Side-chain swaps in a minibinder against LptC

A binder that lies along a β-sheet has a twofold chemical problem: it must satisfy the backbone hydrogen bonds of an open strand edge, and it must match the mix of greasy, aromatic and charged side chains on the adjoining face. The target here was such a surface on LptC, the periplasmic protein of the lipopolysaccharide export ABC transporter, from Cytophagales. All structures and verdicts on binding below were computed, not measured.

Target sequence: MPFVLLVCCVAYIGCREDVDKSQLAFYEGPTRVGFDIVLHHSDSAIVRTKLTAEKQLEFRNGNNEFPDGIVIHFFDKDGVLSTTIRADRGFYEKRTNLYRGEGDVRVHNILKDQKLNSEELFWDPSKKKIYTEKFVTVEEPDRIIRGTGMEADEGFNDYTFTKVTGIIDNAL

Starting binder, 68 residues: QYFELEGRFQVIVDGKPRPIRPLPARLHAPRPTDDLMEMSSIIFERFAAILDARGLEDAGFIDLTLDQ

Modelled complex:
Amino acid sequence: MPFVLLVCCVAYIGCREDVDKSQLAFYEGPTRVGFDIVLHHSDSAIVRTKLTAEKQLEFRNGNNEFPDGIVIHFFDKDGVLSTTIRADRGFYEKRTNLYRGEGDVRVHNILKDQKLNSEELFWDPSKKKIYTEKFVTVEEPDRIIRGTGMEADEGFNDYTFTKVTGIIDNAL
Amino acid sequence: QYFELEGRFQVIVDGKPRPIRPLPARLHAPRPTDDLMEMSSIIFERFAAILDARGLEDAGFIDLTLDQ
């Protein structure tokens, strides 16, 4: 029976391998994990942006992931909630300062009661724009607009479809 | 401008997680910035450094200022 044990020990030692040091050098997972995150950005004593997420993964390159959902609230200059964005998953790319929401993306302009649905949405805080290249539905009190591609301001006050594919008017 | 971060955090070093810590902090940024993730990263790094330097389990609320 010692031959079987010896072979197993050699196999386990061999499976560990003297890995090339260049391959051992890098842990590629997150360097920080946040739980139940709430981030406020305030200007002139008024909260302007609120970001919440149940989980935040920060990576060495400054990229962030929000695998358990992301919510962003935008407030106007009077501190009134104006727009909400939520997605099943969130991503932040440090190199471009660009956010991406993925899975059941919903944008709600509260004052106009406009609701956007898509599977993907980008937010560029430097340009103060939200956009998608994917199929998107905008529901307004009196109509539903469908299309592919859309760009809007952060408050969703003005928006433009790239290609409208359907409009359903409420005649009533 | 102020950035306020609440939550719980753990640092991961070479794939090994450190203990989870509460992290209520605020950062004053006198110059305008839109980089929420950079500011939150600065808050976390400075908060963790304070805890390490002081040997504190919980530093409570910490008010930070970005040099400019």

In the starting model, the binder's first strand paired with target residues V38 to S42, its second with T31 to F35, and a helix lay across the sheet. Each step was made from the incumbent, the best design so far, and compared with it. Swapped residues always belong to the binder, and their contact partners to the target.

Step 1. F3I and E6D altered the first strand, where F3 had packed on H41 and E6 had paired its backbone with V38. The variant ranked worse. I3 touched L39 and H41 and D6 kept the pairing, but binder L36 lost target W123. A flat ring may suit the histidine better than a branched chain, though either swap could have been responsible.

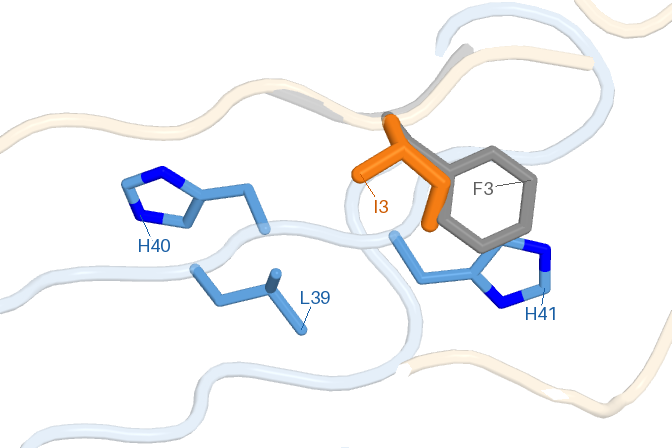
F3I beside target L39, H40 and H41, with the old side chain gray, the new one orange and target residues blue. The close-ups each come from a single predicted structure, whose polar contacts are dashed; the description keeps to bonds found in a majority of the models.

Step 2. L5M replaced a leucine resting on L39, and Q10E a glutamine that paired with the V33 backbone and lay against F35. The ranking hardly moved, and the incumbent stayed. M5 only grazed V38 and L39, while E10 kept both contacts, probably because neither needed the side-chain amide.

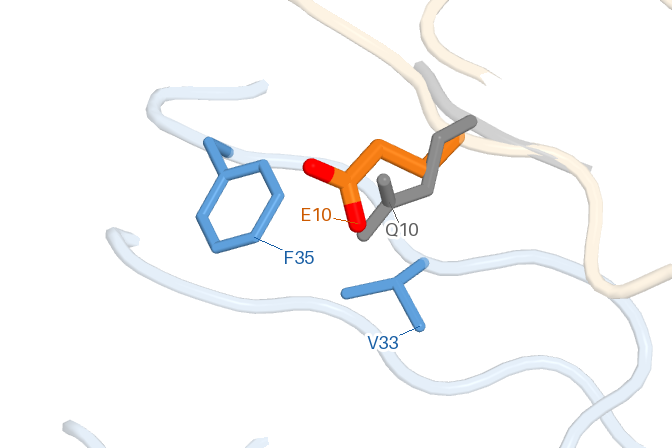
Q10E with target V33 and F35.

Step 3. F3T removed the ring on H41, and S41N enlarged a helix serine that hydrogen-bonded to E58. The predicted effect was strongly negative. T3 hydrogen-bonded to H41 and N41 to R32 and E58, but binder D35 lost its salt bridge to K94 and binder L36 lost W123. The new polar bonds apparently could not repay the disturbance.

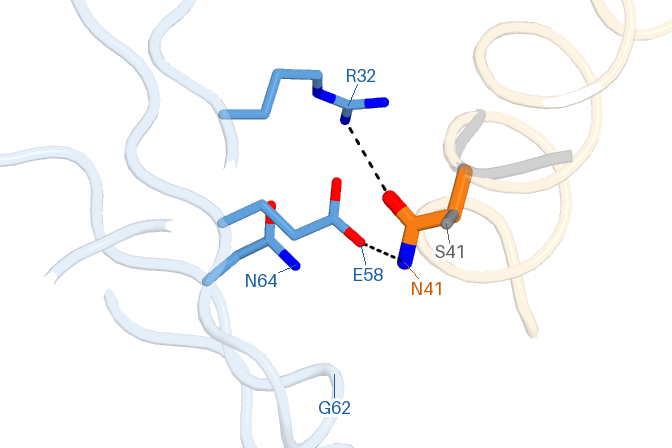
S41N with target R32, E58, G62 and N64.

Step 4. Y2F took the hydroxyl from a tyrosine backbone-paired with S42, and D14S shortened a loop residue that just brushed Y27. This pair ranked worse. F2 kept the pairing and S14 brushed L24 instead, so the contacts offered little explanation.

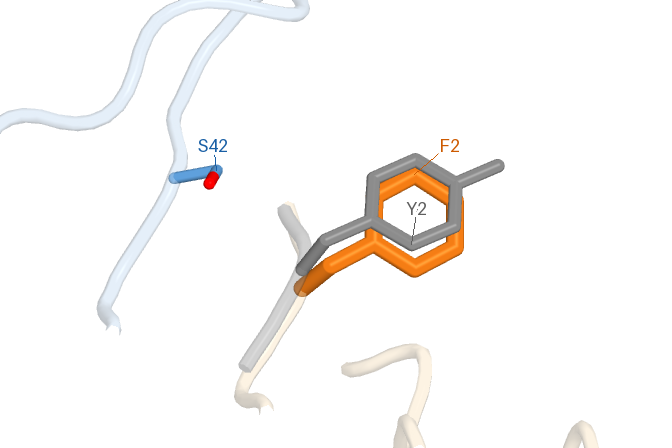
Y2F with target S42.

Step 5. F3V changed the phenylalanine on H41, and S40L a helix serine lying against L39. The design ranked below the incumbent. V3 touched L39 and H41, and L40 still met L39. Every β-branched replacement for F3 had now accompanied a decline, suggesting that the ring mattered, although none was tested alone.

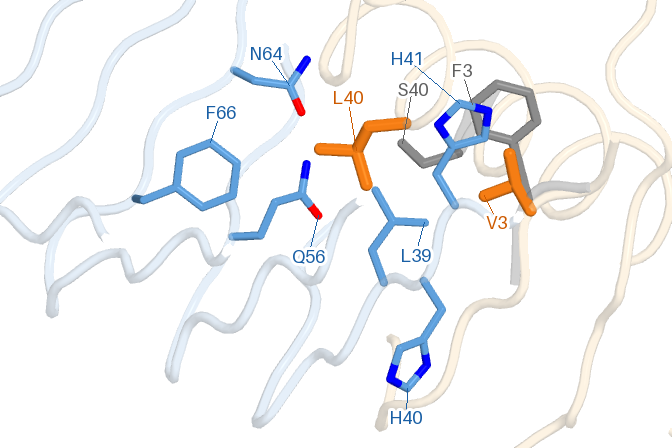
F3V and S40L with target L39, H40, H41, Q56, N64 and F66.

Step 6. Q1A trimmed the glutamine hydrogen-bonded to H41, and G7I added bulk to a glycine that skimmed F35, D36 and I37. The variant ranked far worse and could not be placed reliably on the target. Isoleucine may not tolerate the backbone shape of the glycine linking the two strands, but the removed hydrogen bond was also a suspect.

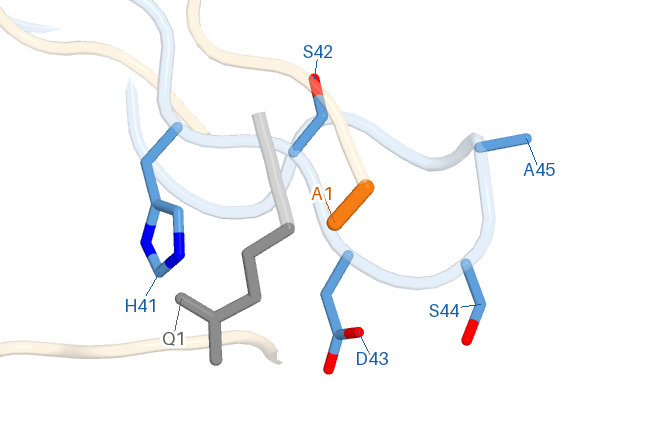
Q1A, with the variant laid onto the earlier design's pose, near target H41, S42, D43, S44 and A45.

Step 7. E6L changed the residue paired with V38, and G15V a loop glycine at the fringe of Y27. The predicted effect was large and negative, and the binding geometry became uncertain. A leucine can make the same backbone bonds as a glutamate, so the old contacts did not explain this.

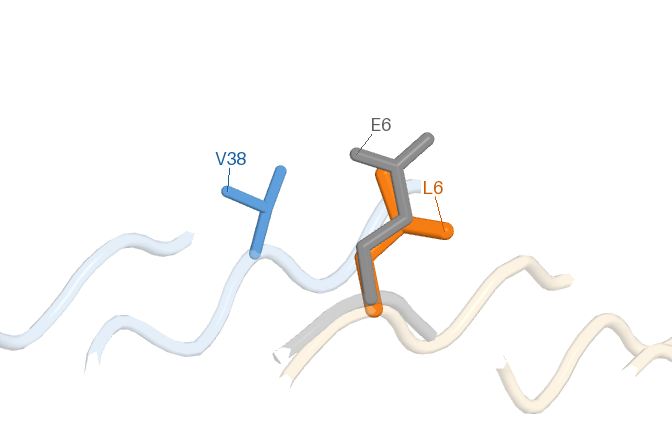
E6L with target V38.

Step 8. D35N neutralized a loop aspartate that hydrogen-bonded to Y92 and formed a salt bridge with K94, while F44M replaced a helix phenylalanine lying on R32. The result ranked better and became the incumbent. N35 kept Y92 without the salt bridge, and M44 still packed on R32. An exposed ion pair may have been worth little, or flexible methionine may have fitted the arginine better.

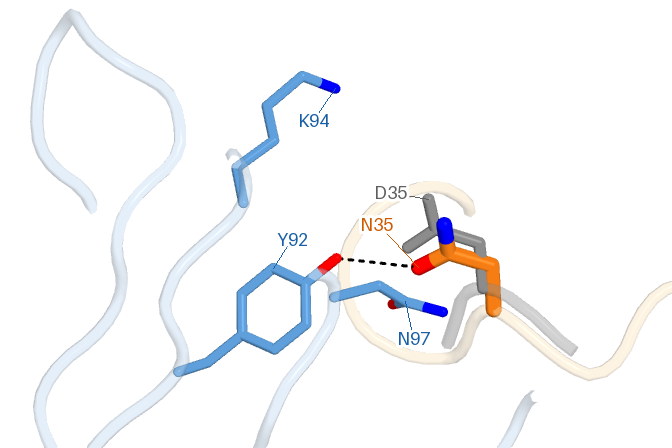
D35N with target Y92, K94 and N97.

Step 9. L5F enlarged the leucine that now lay on I37 and L39, and V11Q made the valine against R32 polar. The predicted effect was negative. Both new side chains kept the same partners, leaving the cause unclear; a rigid ring may have been awkward on that aliphatic patch.

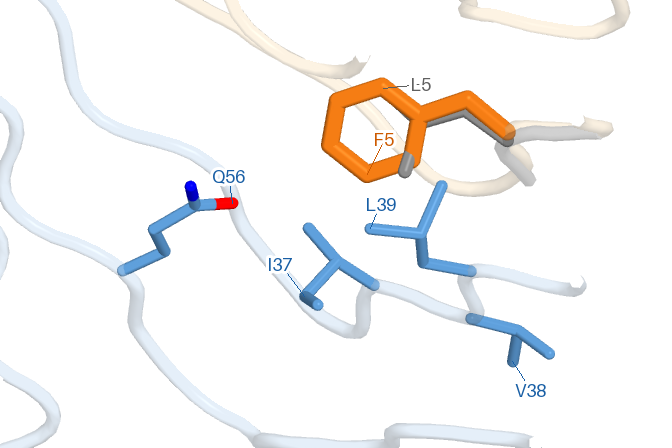
L5F with target I37, V38, L39 and Q56.

Step 10. Y2V altered the residue paired with S42, and L36F the helix leucine on L39 and W123. Together they ranked worse. V2 stayed paired, and F36 met H41, T49 and W123 but left L39. Binder N35 lost its bond to Y92 and binder M37 lost F66, as though the larger ring had shifted the helix.

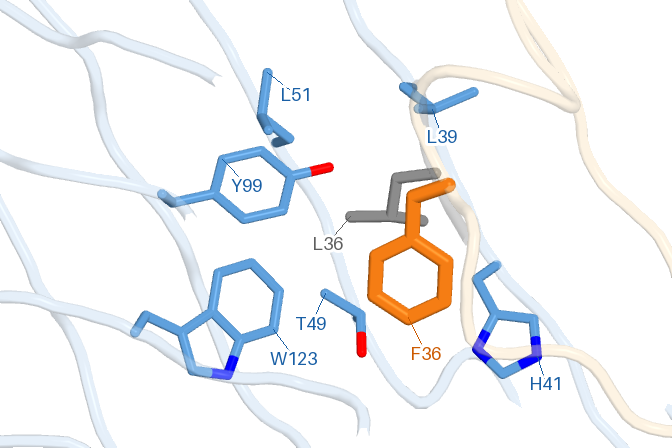
L36F with target L39, H41, T49, L51, Y99 and W123.

Step 11. S40K lengthened a serine now hydrogen-bonded to Q56, and L51A shortened a helix leucine with no lasting target contact. The variant ranked worse, even though K40 packed on Q56 and formed a salt bridge with E58. With S40L, this hinted that position 40 preferred a small residue, but L51A might instead have loosened the binder's fold.

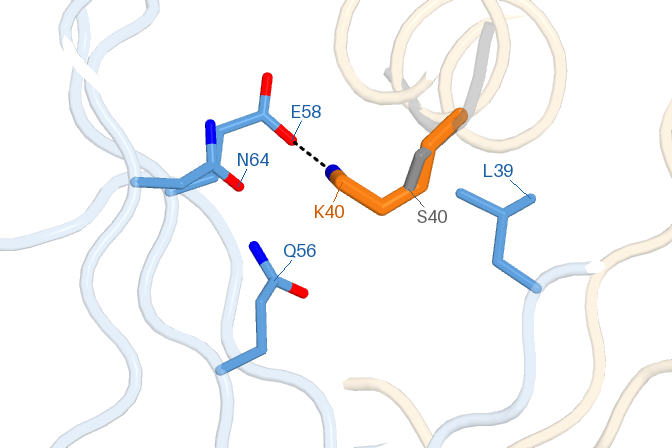
S40K with target L39, Q56, E58 and N64.

Step 12. Q1Y replaced the glutamine bonded to H41, and E45I a helix glutamate just within reach of R32. The design ranked far worse. Y1 lay on D43 without the H41 bond, and I45 packed on R32. Losing that bond, or an acid near the arginine, could have outweighed the added packing.

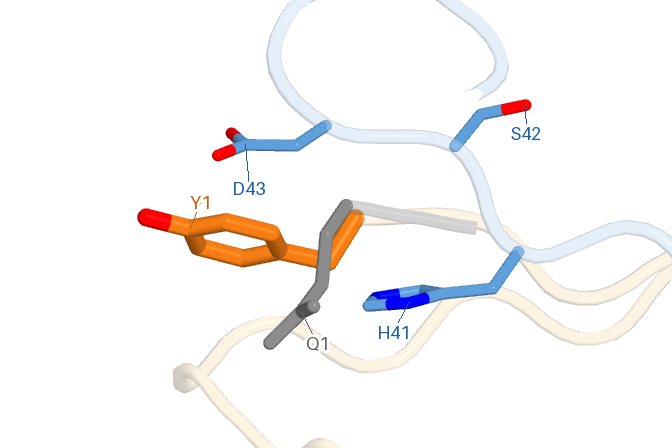
Q1Y with target H41, S42 and D43.

Step 13. V11D put an acid in place of the valine on R32, and P22K changed a loop proline with no persistent target contact. The predicted effect was positive, and both swaps entered the incumbent. D11 formed a salt bridge with R32, binder F9 also settled on that arginine, and K22 found no steady partner. Charge pairing, which neutral Q11 could not offer, was the likeliest reason, although V11D was not isolated.

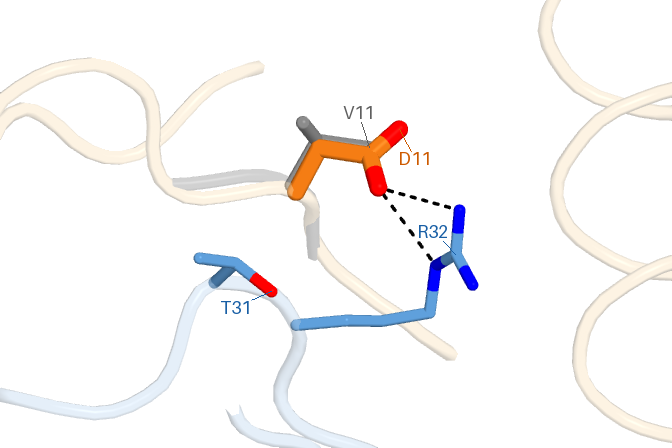
V11D with target T31 and R32.

Step 14. Q1L replaced the glutamine that bonded to H41 and packed on H41 and D43, and L5I rebranched the leucine on I37 and L39. This ranked worse. L1 kept only D43 and I5 only I37, so either retreat from the target's strand could have been costly.

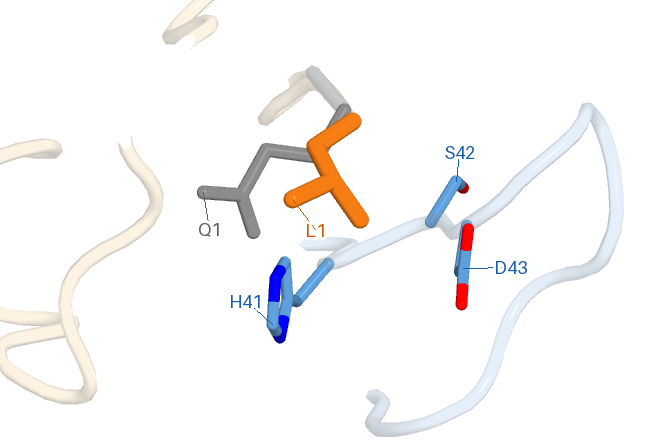
Q1L with target H41, S42 and D43.

Step 15. P32K and E57D changed loop residues that had no regular contact with the target. The predicted effect was neutral, and the incumbent remained. Neither replacement gained a partner, consistent with positions peripheral to the interface.

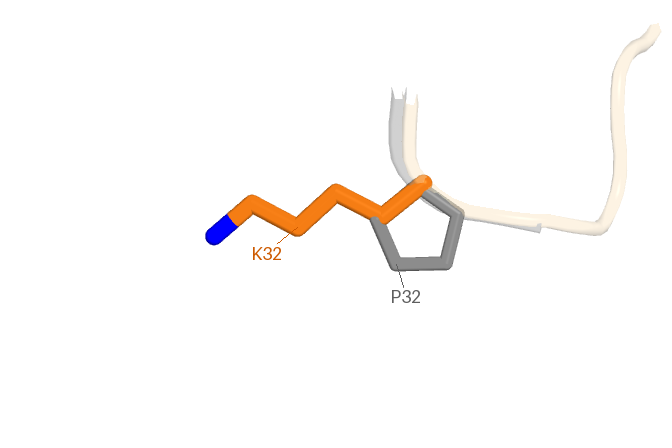
P32K, with no target residue close enough to be drawn.

Step 16. L5M revisited the leucine on I37 and L39, and G15R the glycine near Y27. The variant ranked about level and was not carried forward. M5 kept both partners, suggesting that a flexible chain could stand in for leucine. R15 packed on L24 and Y27 with no evident net benefit.

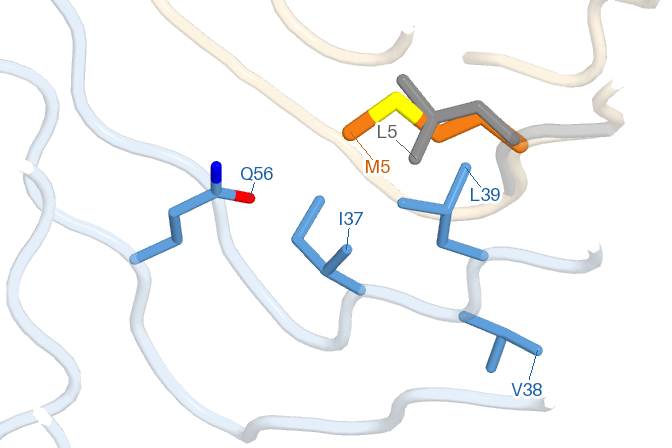
L5M with target I37, V38, L39 and Q56.

Step 17. Y2R replaced the tyrosine that now both paired with and packed on S42, and G15D charged the glycine beside Y27. The predicted effect was negative. R2 kept only the backbone pairing, D15 held no contact, and binder I12 lost Y27. Thinner packing at either end of the paired strands may have been the cause.

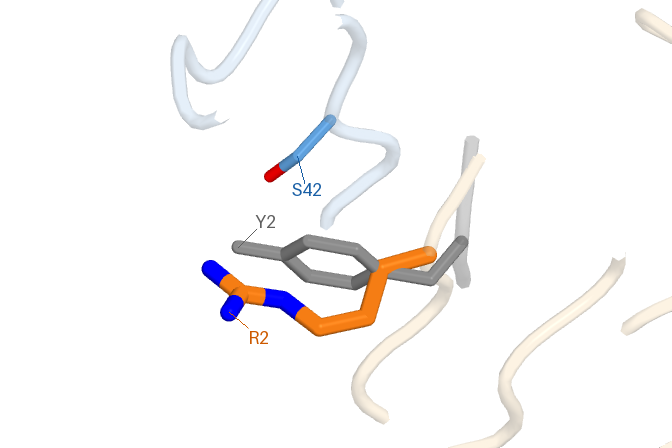
Y2R with target S42.

Step 18. I12S shrank an isoleucine that packed on Y27, P30, T31 and V33 and paired with the T31 backbone, while L23W enlarged a loop residue lacking a stable partner. The design ranked far worse. S12 retained only T31, and W23 gained nothing. Uncovering this largely nonpolar patch was the probable cost, though the tryptophan may also have disturbed the fold.

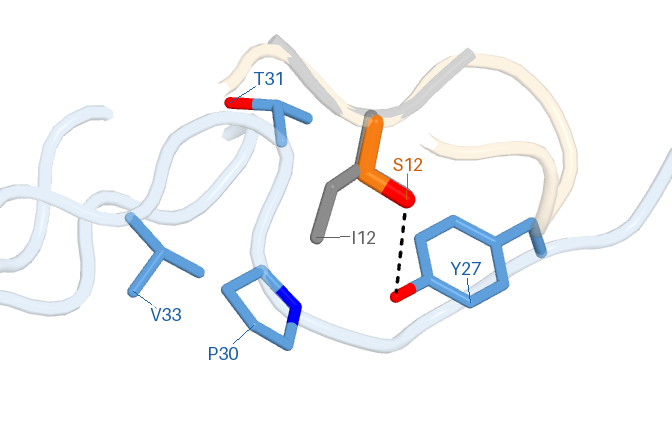
I12S with target Y27, P30, T31 and V33.

Step 19. E6L again changed the residue paired with V38, this time with L36M at the leucine on L39, H41 and W123. The predicted effect was strongly negative, and no dependable binding arrangement emerged. E6L was common to this collapse and that of step 7, which implicated it without revealing a mechanism.

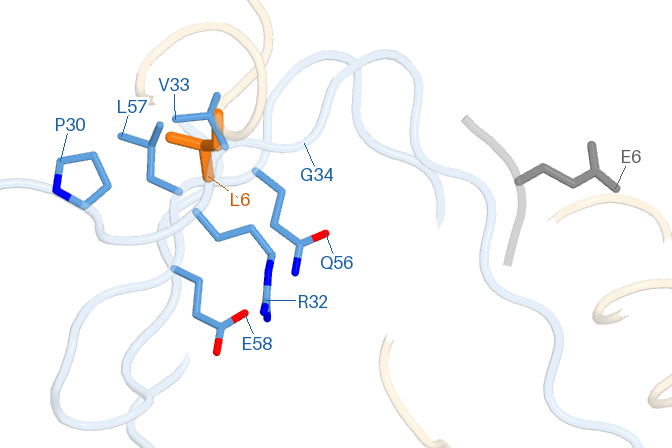
E6L, with the variant laid onto the earlier design's pose, near target P30, R32, V33, G34, Q56, L57 and E58.

The best design was the incumbent from step 13, carrying V11D, P22K, D35N and F44M. It ranked far better than the start, with a confidently predicted interface.

Final binder: QYFELEGRFQDIVDGKPRPIRKLPARLHAPRPTDNLMEMSSIIMERFAAILDARGLEDAGFIDLTLDQ

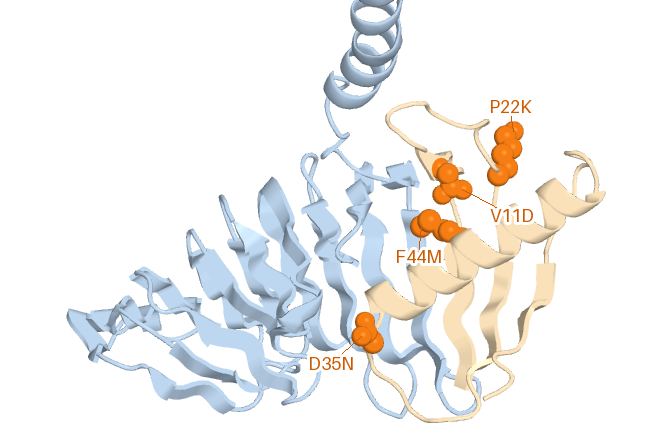
The final complex, with the target pale blue, the binder pale orange and side chains that differ from the start as orange spheres.

The predictions favored backbone pairing from binder positions 2, 4, 6, 8, 10 and 12 to target S42, H40, V38, F35, V33 and T31. Along those strands they favored tyrosine at 2, hydrogen-bonding glutamine at 1 and phenylalanine at 3 against target H41, leucine or methionine at 5 over I37 and L39, an acid at 11 facing R32, and isoleucine at 12 on the patch around Y27 and V33. In and beside the helix they favored neutral N35 at target Y92, L36 against W123, small polar residues at 40 and 41, and M44 on R32. Binder R8, paired with target D36, and binder M37, among target F66, Y92 and Y99, also carried the modelled interface but were never varied.

Since swaps always came in pairs, each preference remained an inference. The clearest things to avoid were leucine at 6, β-branched residues at 3, loss of the glutamine at 1 and, on thinner evidence, bulk at 7 or a small polar residue at 12.